The target is a Serratia protein annotated as an antirepressor C-terminal domain-containing protein.

Target sequence: MANKSEVPKDSADLPSLSEDCDRLRNLSDVGDSFGYGRTRFYQWCRGRGFLTLMNAPSAEMISAGYMVTTLSENGYSRVYVTEEGFNFVGDAFREDIQKRMVKL

Starting nanobody, numbered sequentially along the chain: QVQLVESGGGSVQPGESLRLSCQASGRISNFVAMAWYRQAPGKQRELVARIYNEGGTRYGDSAWGRFTISRDNTRNTVYLQMTSLNVEDTAVYYCNGLKIIDTDRVKTRHYWGRGTQVTVSS

The predicted pose of the binder on its target:
């Protein structure tokens, strides 16, 4: 008798979606995850071509679904990193850090 | 209160095409992403396709190369063009919207349609 509608509305129904981690992160949270502060992380992203000089996502990051923007009610653009984008950026970051390390 | 209503489902034969539509009662530009999910009998719900507000797309493994997601912000509509359908595509297809509800903590909320049935049989 206690039928759910055809569309579940809470997380108990959603966890059955094994690849559906829809987490979004702002850029500073991504930098924090890698141990970089905001200034260093943004500079690194610009050097990698992930951000433009104006700190907007590059066209490649947008088209791949790695970064998204949204507008606030005041018209300011905000940048978020998708779960796929977090993995992609993380792989690039770890690769760059490994290149800097001296192997003995 | 945003409502998502799917349409375009139905019965088709293998190899045929079908186009699903999802109409939103509010502006779909307020969502950071729109998506199609599906659930076949006895299976878990899976991502079919997702489109972000600036056009980036992601596809689930089952849809790759055969399905295309698109959106029309002026009509508040998201589409799923399905081609080369086979019996394994039989499922209820759900429209989904993802909205950011707290930009500082990056909290999100999913909005779900009621689903539309797609049946592929000989």
């Amino acid at each position: 008798m206690a039928n759910k509608s055809e569309v579940p509305k809470d997380s108990a129904d959603l966890p059955s979606l094994s690849e559906d981690c829809d987490r979004l992160r702002n850029l500073s949270d991504v930098g924090d995850s890698f141990g970089y502060g905001r200034t260093r992380f943004y500079q690194w992203c610009r050097g990698r071509g992930f951000l433009t000089l104006m700190n907007a996502p590059s066209a490649e990051m947008i088209s791949a679904g790695y970064m998204v923007t949204t507008l606030s009610e005041n018209g300011y653009s905000r940048v978020y990193v998708t779960e796929e984008g977090f993995n992609f950026v993380g792989d690039a970051f770890r690769e760059d850090i490994q290149k800097r390390m001296v192997k003995l | 209160q945003v409502q998502l209503v799917e349409s375009g489902g139905g019965s088709v034969q293998p190899g045929e095409s079908l186009r699903l539509s999802c109409q939103a009662s509010g502006r779909i530009s307020n969502f950071v992403a729109m998506a199609w999910y599906r659930q076949a009998p006895g299976k878990q719900r899976e991502l079919v396709a997702r489109i972000y507000n600036e056009g980036g797309t992601r596809y689930g493994d089952s849809a790759w190369g055969r399905f295309t997601i698109s959106r029309d912000n002026t009509r508040n509509t998201v589409y799923l063009q399905m081609t080369s359908l086979n019996v394994e595509d039989t499922a209820v297809y759900y429209c989904n919207g993802l909205k950011i509800i707290d930009t500082d903590r990056v909290k999100t909320r999913h909005y779900w349609g009621r689903g539309t049935q797609v049946t592929v049989s000989s």

All structures and binding outcomes here come from prediction, not from measurement.

## Variant 1

The starting nanobody is the first template, meaning the best design so far. Its Thr103, in CDR3, only grazes the target's Arg78 and Tyr80. What does Thr103→Glu do?

Result: The predicted effect is positive, and Glu103 joins the template. It forms a salt bridge with target Arg78, rests against Ser72 and hydrogen-bonds to Tyr80 through its own backbone. A longer, acidic side chain probably suits the positive charge on this target strand.

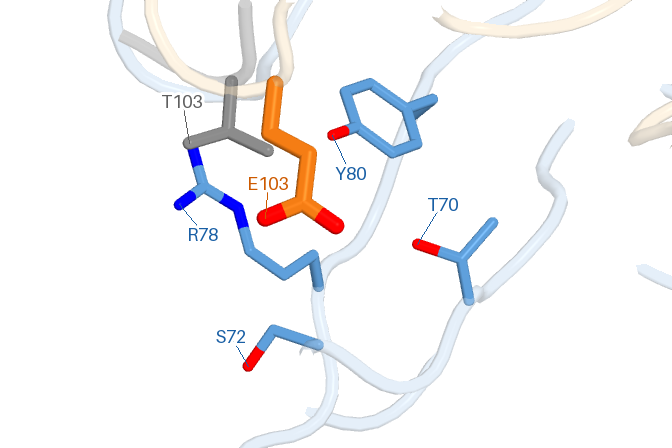
Thr103→Glu beside target Ser72, Arg78 and Tyr80, with the old side chain gray, the new one orange and target residues blue. In every panel, a dashed line is a polar contact in that particular model; the discussion ignores those that don't recur across predictions.

## Variant 2

Binder Asn53, in CDR2, hydrogen-bonds to the backbone of target Thr69. How does Asn53→Ile fare?

Result: Predicted affinity is higher, so Ile53 is carried forward. The hydrogen bond is gone, and isoleucine only brushes target Val68 and Thr69. These contacts do not explain the gain.

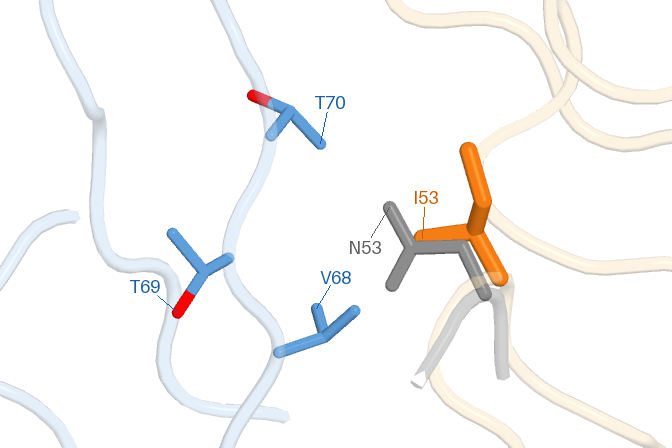
Asn53→Ile near target Val68, Thr69 and Thr70.

## Variant 3

In CDR2, Gly56 lightly touches target Ile62, Ser63 and Gly65, while Arg58 hydrogen-bonds to the target's Ala64 backbone and lies against Gly65 and Glu84. Binder Glu103 pairs with target Arg78. What follows from Gly56→Ser + Arg58→Trp + Glu103→Gln?

Result: The calculation strongly disfavors the combination, and the template stands. The binder shifts, with Ser56 hydrogen-bonding to the target's Ile62 backbone, Trp58 bonding to target Glu84, and Gln103 resting on target Ser72. Losing the Arg78 salt bridge may contribute, but no single swap can be blamed.

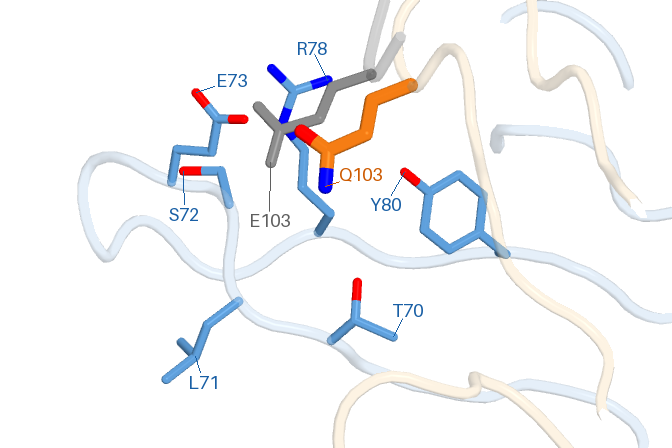
Glu103→Gln with target Ser72, Arg78 and Tyr80.

## Variant 4

Ile100, in CDR3, sits against the target's Leu24 and Tyr80. What happens with Ile100→Tyr?

Result: Predicted affinity is much lower, and the swap is dropped. No reliable binding pose emerges. One plausible reading is that this hydrophobic patch fits a compact aliphatic side chain but cannot house a large ring with a polar tip.

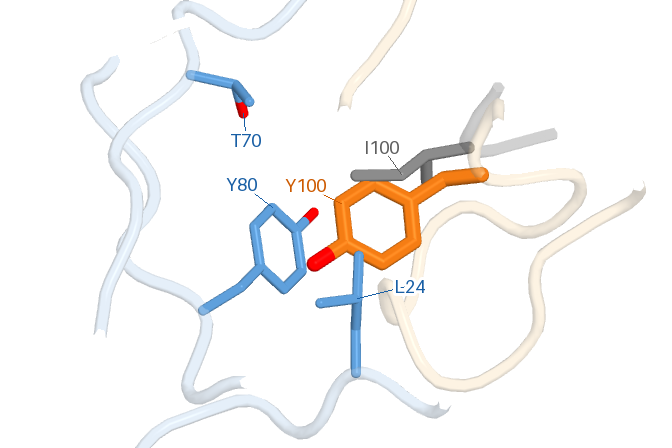
Ile100→Tyr laid onto the template's pose, with target Leu24, Thr70 and Tyr80.

## Variant 5

Met34, in CDR1, makes no consistent contact with the target. What is the effect of Met34→Val?

Result: The predicted effect is neutral, and the template keeps methionine. Valine makes no lasting target contact either, which probably explains why exchanging these hydrophobic residues matters so little.

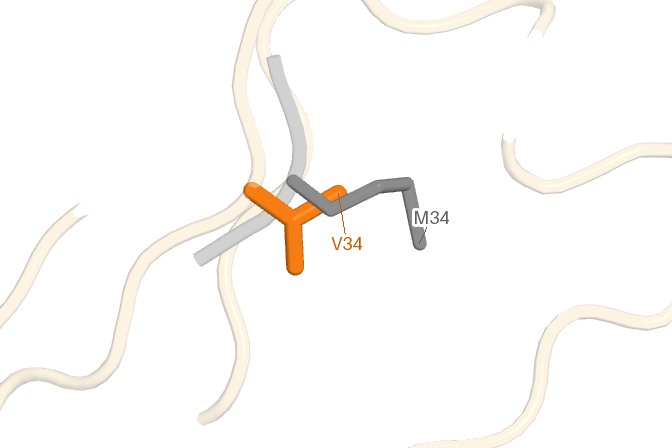
Met34→Val, with no target residue close enough to draw.

## Variant 6

Binder Gly56 skims target Ile62, Ser63 and Gly65, at the end of a helix. How does Gly56→His compare?

Result: The predicted effect is strongly negative, so glycine stays. His56 hydrogen-bonds to the target's Ser63 backbone and presses on Ala64 and Gly65. The binder moves, gaining an Arg58 salt bridge to target Glu84 and two CDR3 hydrogen bonds, while its Tyr52 leaves target Gly65. The added side chain may force a poorer overall fit despite these new bonds.

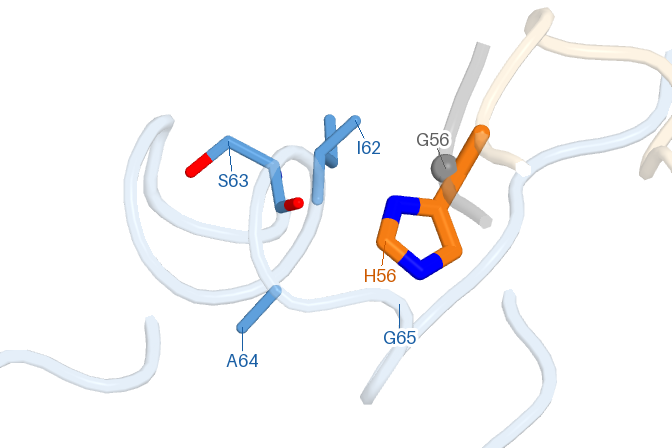
Gly56→His beside target Ile62, Ser63, Ala64 and Gly65.

## Variant 7

In the template, Arg50 of CDR2 forms a salt bridge with target Glu84. What does Arg50→Lys change?

Result: Predicted affinity is about the same, and arginine is retained. Lys50 bridges both Asp22 and Glu84 of the target. Binder Tyr52 also gains a hydrogen bond to that glutamate, and binder Thr108 meets target Leu24. Either positive side chain seems to serve these acidic neighbors.

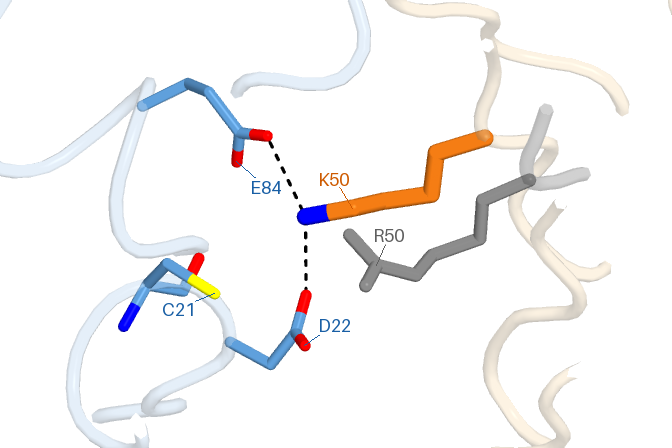
Arg50→Lys with target Cys21, Asp22 and Glu84.

## Variant 8

Glu54, in CDR2, lies against target Ile62, Val68 and Thr69, hydrogen-bonding to both the backbone and the side chain of that threonine. What comes of Glu54→Gln?

Result: The calculation has no real preference, and the template is unchanged. Gln54 keeps the packing and the bond to the target's backbone, but loses the bond to the threonine side chain. Binder Arg50 picks up one to the backbone of target Cys21. Apparently position 54 can do without both the charge and that second hydrogen bond.

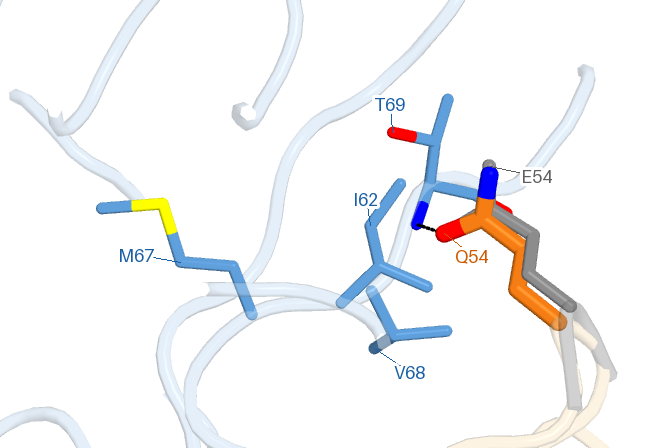
Glu54→Gln with target Ile62, Val68 and Thr69.

## Variant 9

Val106, in CDR3, nestles against target Leu24, Asn26 and Tyr80. How does Val106→Tyr turn out?

Result: Predicted affinity falls sharply, and valine remains. Tyr106 hydrogen-bonds to target Asn26 and still touches Tyr80, but no longer packs against Leu24. The new polar bond is probably a poor trade for a snug hydrophobic fit.

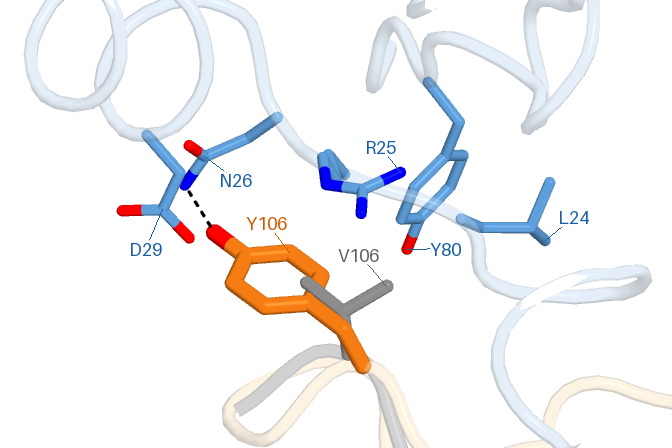
Val106→Tyr among target Leu24, Asn26 and Tyr80.

## Variant 10

In CDR2, Tyr52 covers target Gly65, Val68 and Thr82, Glu54 bonds to target Thr69, and Arg58 contacts target Ala64, Gly65 and Glu84. What about Tyr52→Gln + Glu54→Asn + Arg58→Glu?

Result: This set is heavily disfavored by the calculation and is discarded. The binder has no dependable pose. Removing an aromatic ring and placing an acid near target Glu84 could both hurt, but the three effects cannot be separated.

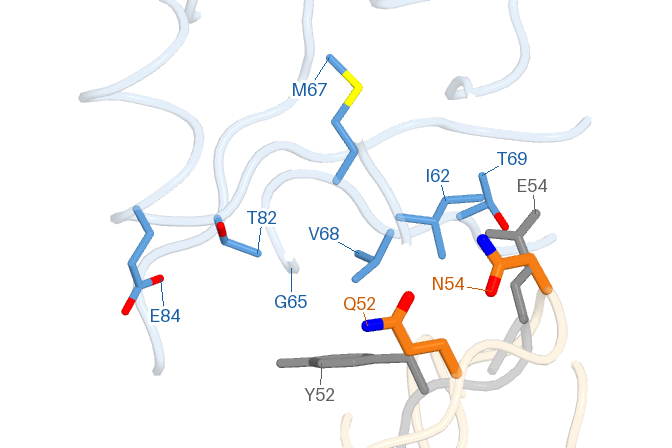
Tyr52→Gln and Glu54→Asn with target Ile62, Val68, Thr69 and Thr82.

## Variant 11

Binder Glu103 lies against target Arg78 and forms a salt bridge with it. Where does Glu103→Asn lead?

Result: The predicted effect is negative, so glutamate is kept. Asn103 still touches target Arg78 and hydrogen-bonds to Tyr80, while the pose shifts and binder Leu98 meets target Asp22. A neutral amide cannot form the salt bridge, which supports charge pairing as the benefit of Glu103.

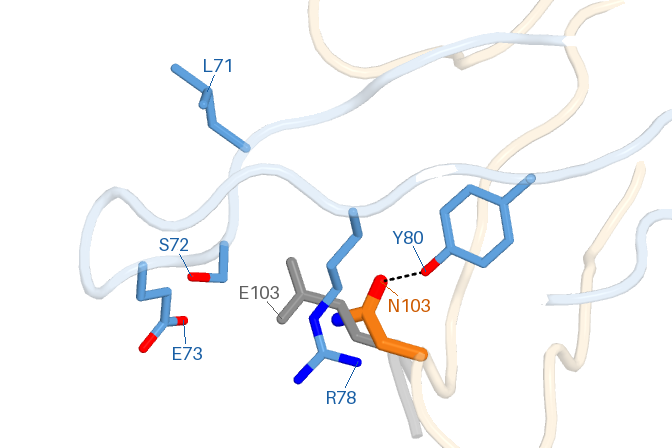
Glu103→Asn with target Ser72, Arg78 and Tyr80.

## Variant 12

Binder Gly56 has only glancing contact with target Ile62, Ser63 and Gly65. What does Gly56→Lys bring?

Result: Predicted affinity is far lower, and the template holds. Lys56 leans on target Ala64 and Gly65. As with histidine, the binder moves, its Arg58 pairs with target Glu84, and its Tyr52 loses target Gly65. Such different side chains acting alike suggests that this spot lacks room or needs glycine's backbone flexibility.

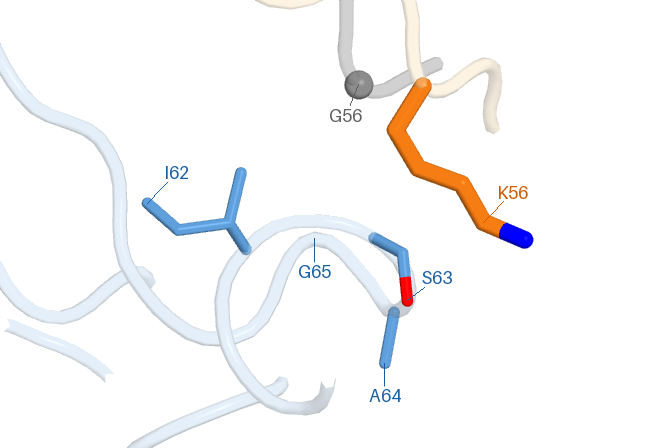
Gly56→Lys beside target Ile62, Ser63, Ala64 and Gly65.

## Variant 13

Binder Glu54 packs against target Ile62 and Val68 and hydrogen-bonds twice to Thr69. How does Glu54→Leu fare?

Result: The calculation strongly disfavors leucine, which is not adopted. Leu54 touches target Ile62 and Thr69, but both hydrogen bonds and the Val68 contact disappear. Since glutamine is tolerated, the likely cost is covering the target's strand edge without offering its backbone a polar partner.

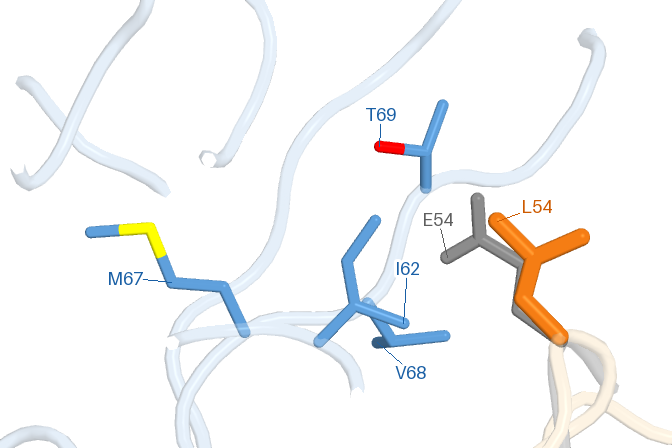
Glu54→Leu with target Ile62, Val68 and Thr69.

## Variant 14

Binder Glu54 bonds to target Thr69, while Glu103 and Asp104 in CDR3 each form a salt bridge with target Arg78. What is the outcome of Glu54→Ala + Glu103→Gly + Asp104→Arg?

Result: The predicted effect is large and negative, so none of the swaps is kept. Ala54 and Arg104 hardly reach the target, and Gly103 offers only a backbone hydrogen bond to target Tyr80. Binder Arg45 and Trp112 gain contact with target Leu17. Losing the Thr69 bonds and both salt bridges probably outweighs that, though each swap's share is unknown.

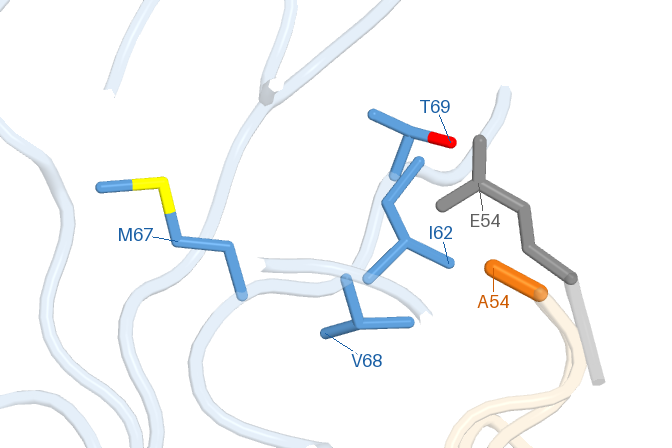
Glu54→Ala, one of the three swaps, with target Ile62, Val68 and Thr69.

## Variant 15

The template's Glu54 contacts target Ile62, Val68 and Thr69, with hydrogen bonds to the last. What does Glu54→Ala do alone?

Result: Predicted affinity is lower, and glutamate stays. Ala54 only skims those three residues and makes no hydrogen bond. The loss is smaller than in variant 14, suggesting that the CDR3 swaps add a cost there. It is also smaller than with leucine, perhaps because alanine leaves the target's backbone more open to water.

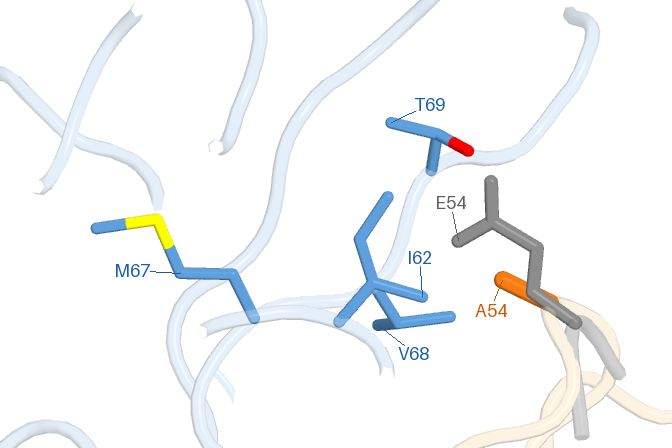
Glu54→Ala alone, with target Ile62, Val68 and Thr69.

## Variant 16

Val32, in CDR1, rests against target Leu24, Val68 and Thr70. How does Val32→Leu compare?

Result: Leucine is disfavored by the calculation, and the template keeps valine. Leu32 still packs against target Leu24 and Val68 but loses Thr70. The chemistry is similar, so the longer, differently branched side chain may simply fit less well.

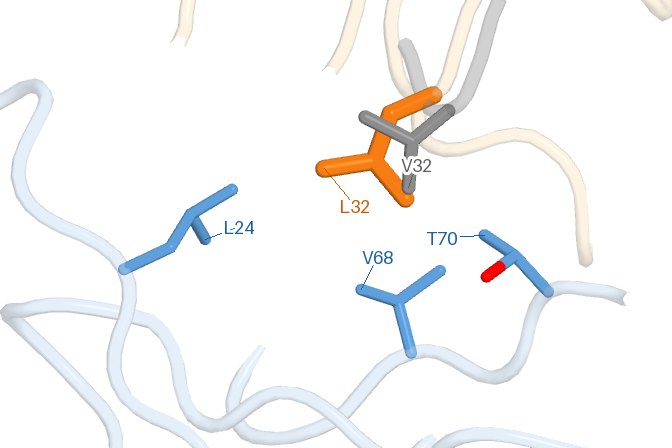
Val32→Leu with target Leu24, Val68 and Thr70.

## Variant 17

Asn30 and Met34 in CDR1 have no lasting target contacts, while binder Glu54 touches target Ile62, Val68 and Thr69, bonding to the threonine. What follows from Asn30→Asp + Met34→Val + Glu54→Asp?

Result: Predicted affinity is higher, and all three swaps enter the template. Asp54 keeps the packing against target Ile62 and Val68 and the bond to the Thr69 backbone, while Asp30 and Val34 make no regular target contact. Binder Trp112 gains target Leu17, and binder Val32 loses target Thr70. Met34→Val is neutral alone, which points toward the aspartates, but neither is tested separately and the contacts give no clear cause.

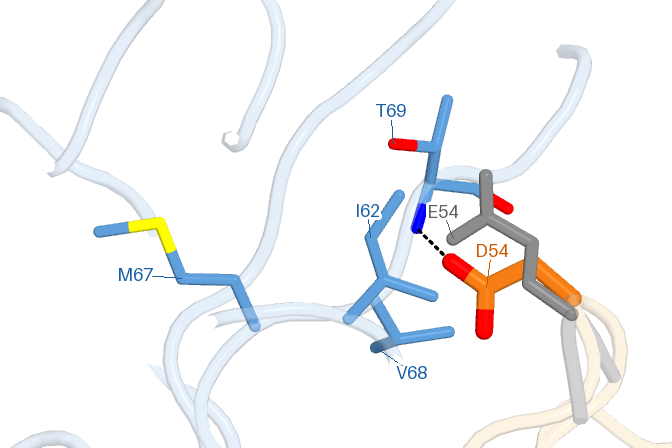
Glu54→Asp with target Ile62, Val68 and Thr69.

## Variant 18

Binder Tyr52 spans target Gly65, Val68 and Thr82. What happens with Tyr52→Thr?

Result: The predicted effect is negative, and tyrosine is retained. Thr52 reaches only target Val68. Elsewhere, binder Thr108 meets target Leu24, and binder Glu103 loses its backbone bond to target Tyr80. Threonine is probably too small to cover the surface that the ring does.

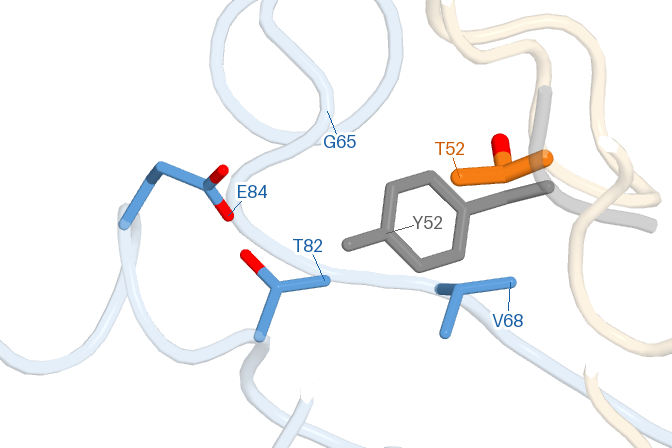
Tyr52→Thr with target Gly65, Val68 and Thr82.

## What this target wants

The best design is variant 17, carrying Asn30→Asp + Met34→Val + Asn53→Ile + Glu54→Asp + Thr103→Glu. Its predicted affinity is much higher than that of the starting nanobody, and its interface is modelled with confidence.

Final sequence: QVQLVESGGGSVQPGESLRLSCQASGRISDFVAVAWYRQAPGKQRELVARIYIDGGTRYGDSAWGRFTISRDNTRNTVYLQMTSLNVEDTAVYYCNGLKIIDEDRVKTRHYWGRGTQVTVSS

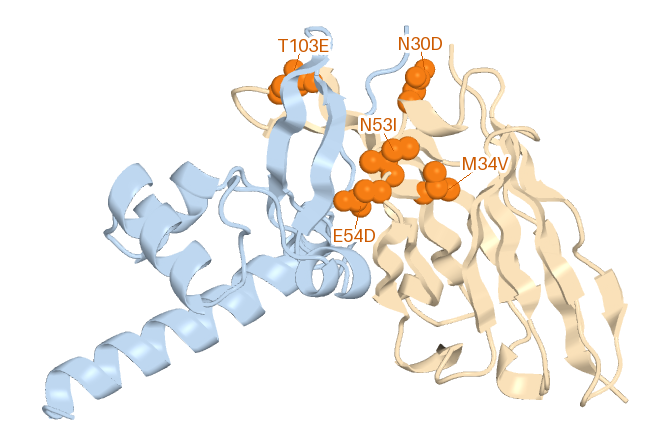
The whole final complex, with the target pale blue, the binder pale orange and side chains that differ from the start as orange spheres.

The predictions favor compact hydrophobic residues around target Leu24: binder Val32 toward target Val68, and binder Ile100 and Val106 toward target Tyr80. They also favor an acid at binder position 103, joining Asp104 against target Arg78.

In CDR2, the calculation prefers the broad ring of Tyr52, isoleucine over asparagine at 53, and glycine at 56. Position 54 does best with a polar side chain that bonds to the backbone of target Thr69, while arginine and lysine serve equally at 50, facing target Glu84. Binder Arg58 and His110 hydrogen-bond to target Ala64 and Asp22 respectively, but neither is tested alone.

The changes to avoid, by these predictions, are added bulk at binder positions 32, 56, 100 and 106, a nonpolar residue at 54, a small one at 52, and loss of the charge at 103. New hydrogen bonds are not expected to make up for a poorer fit.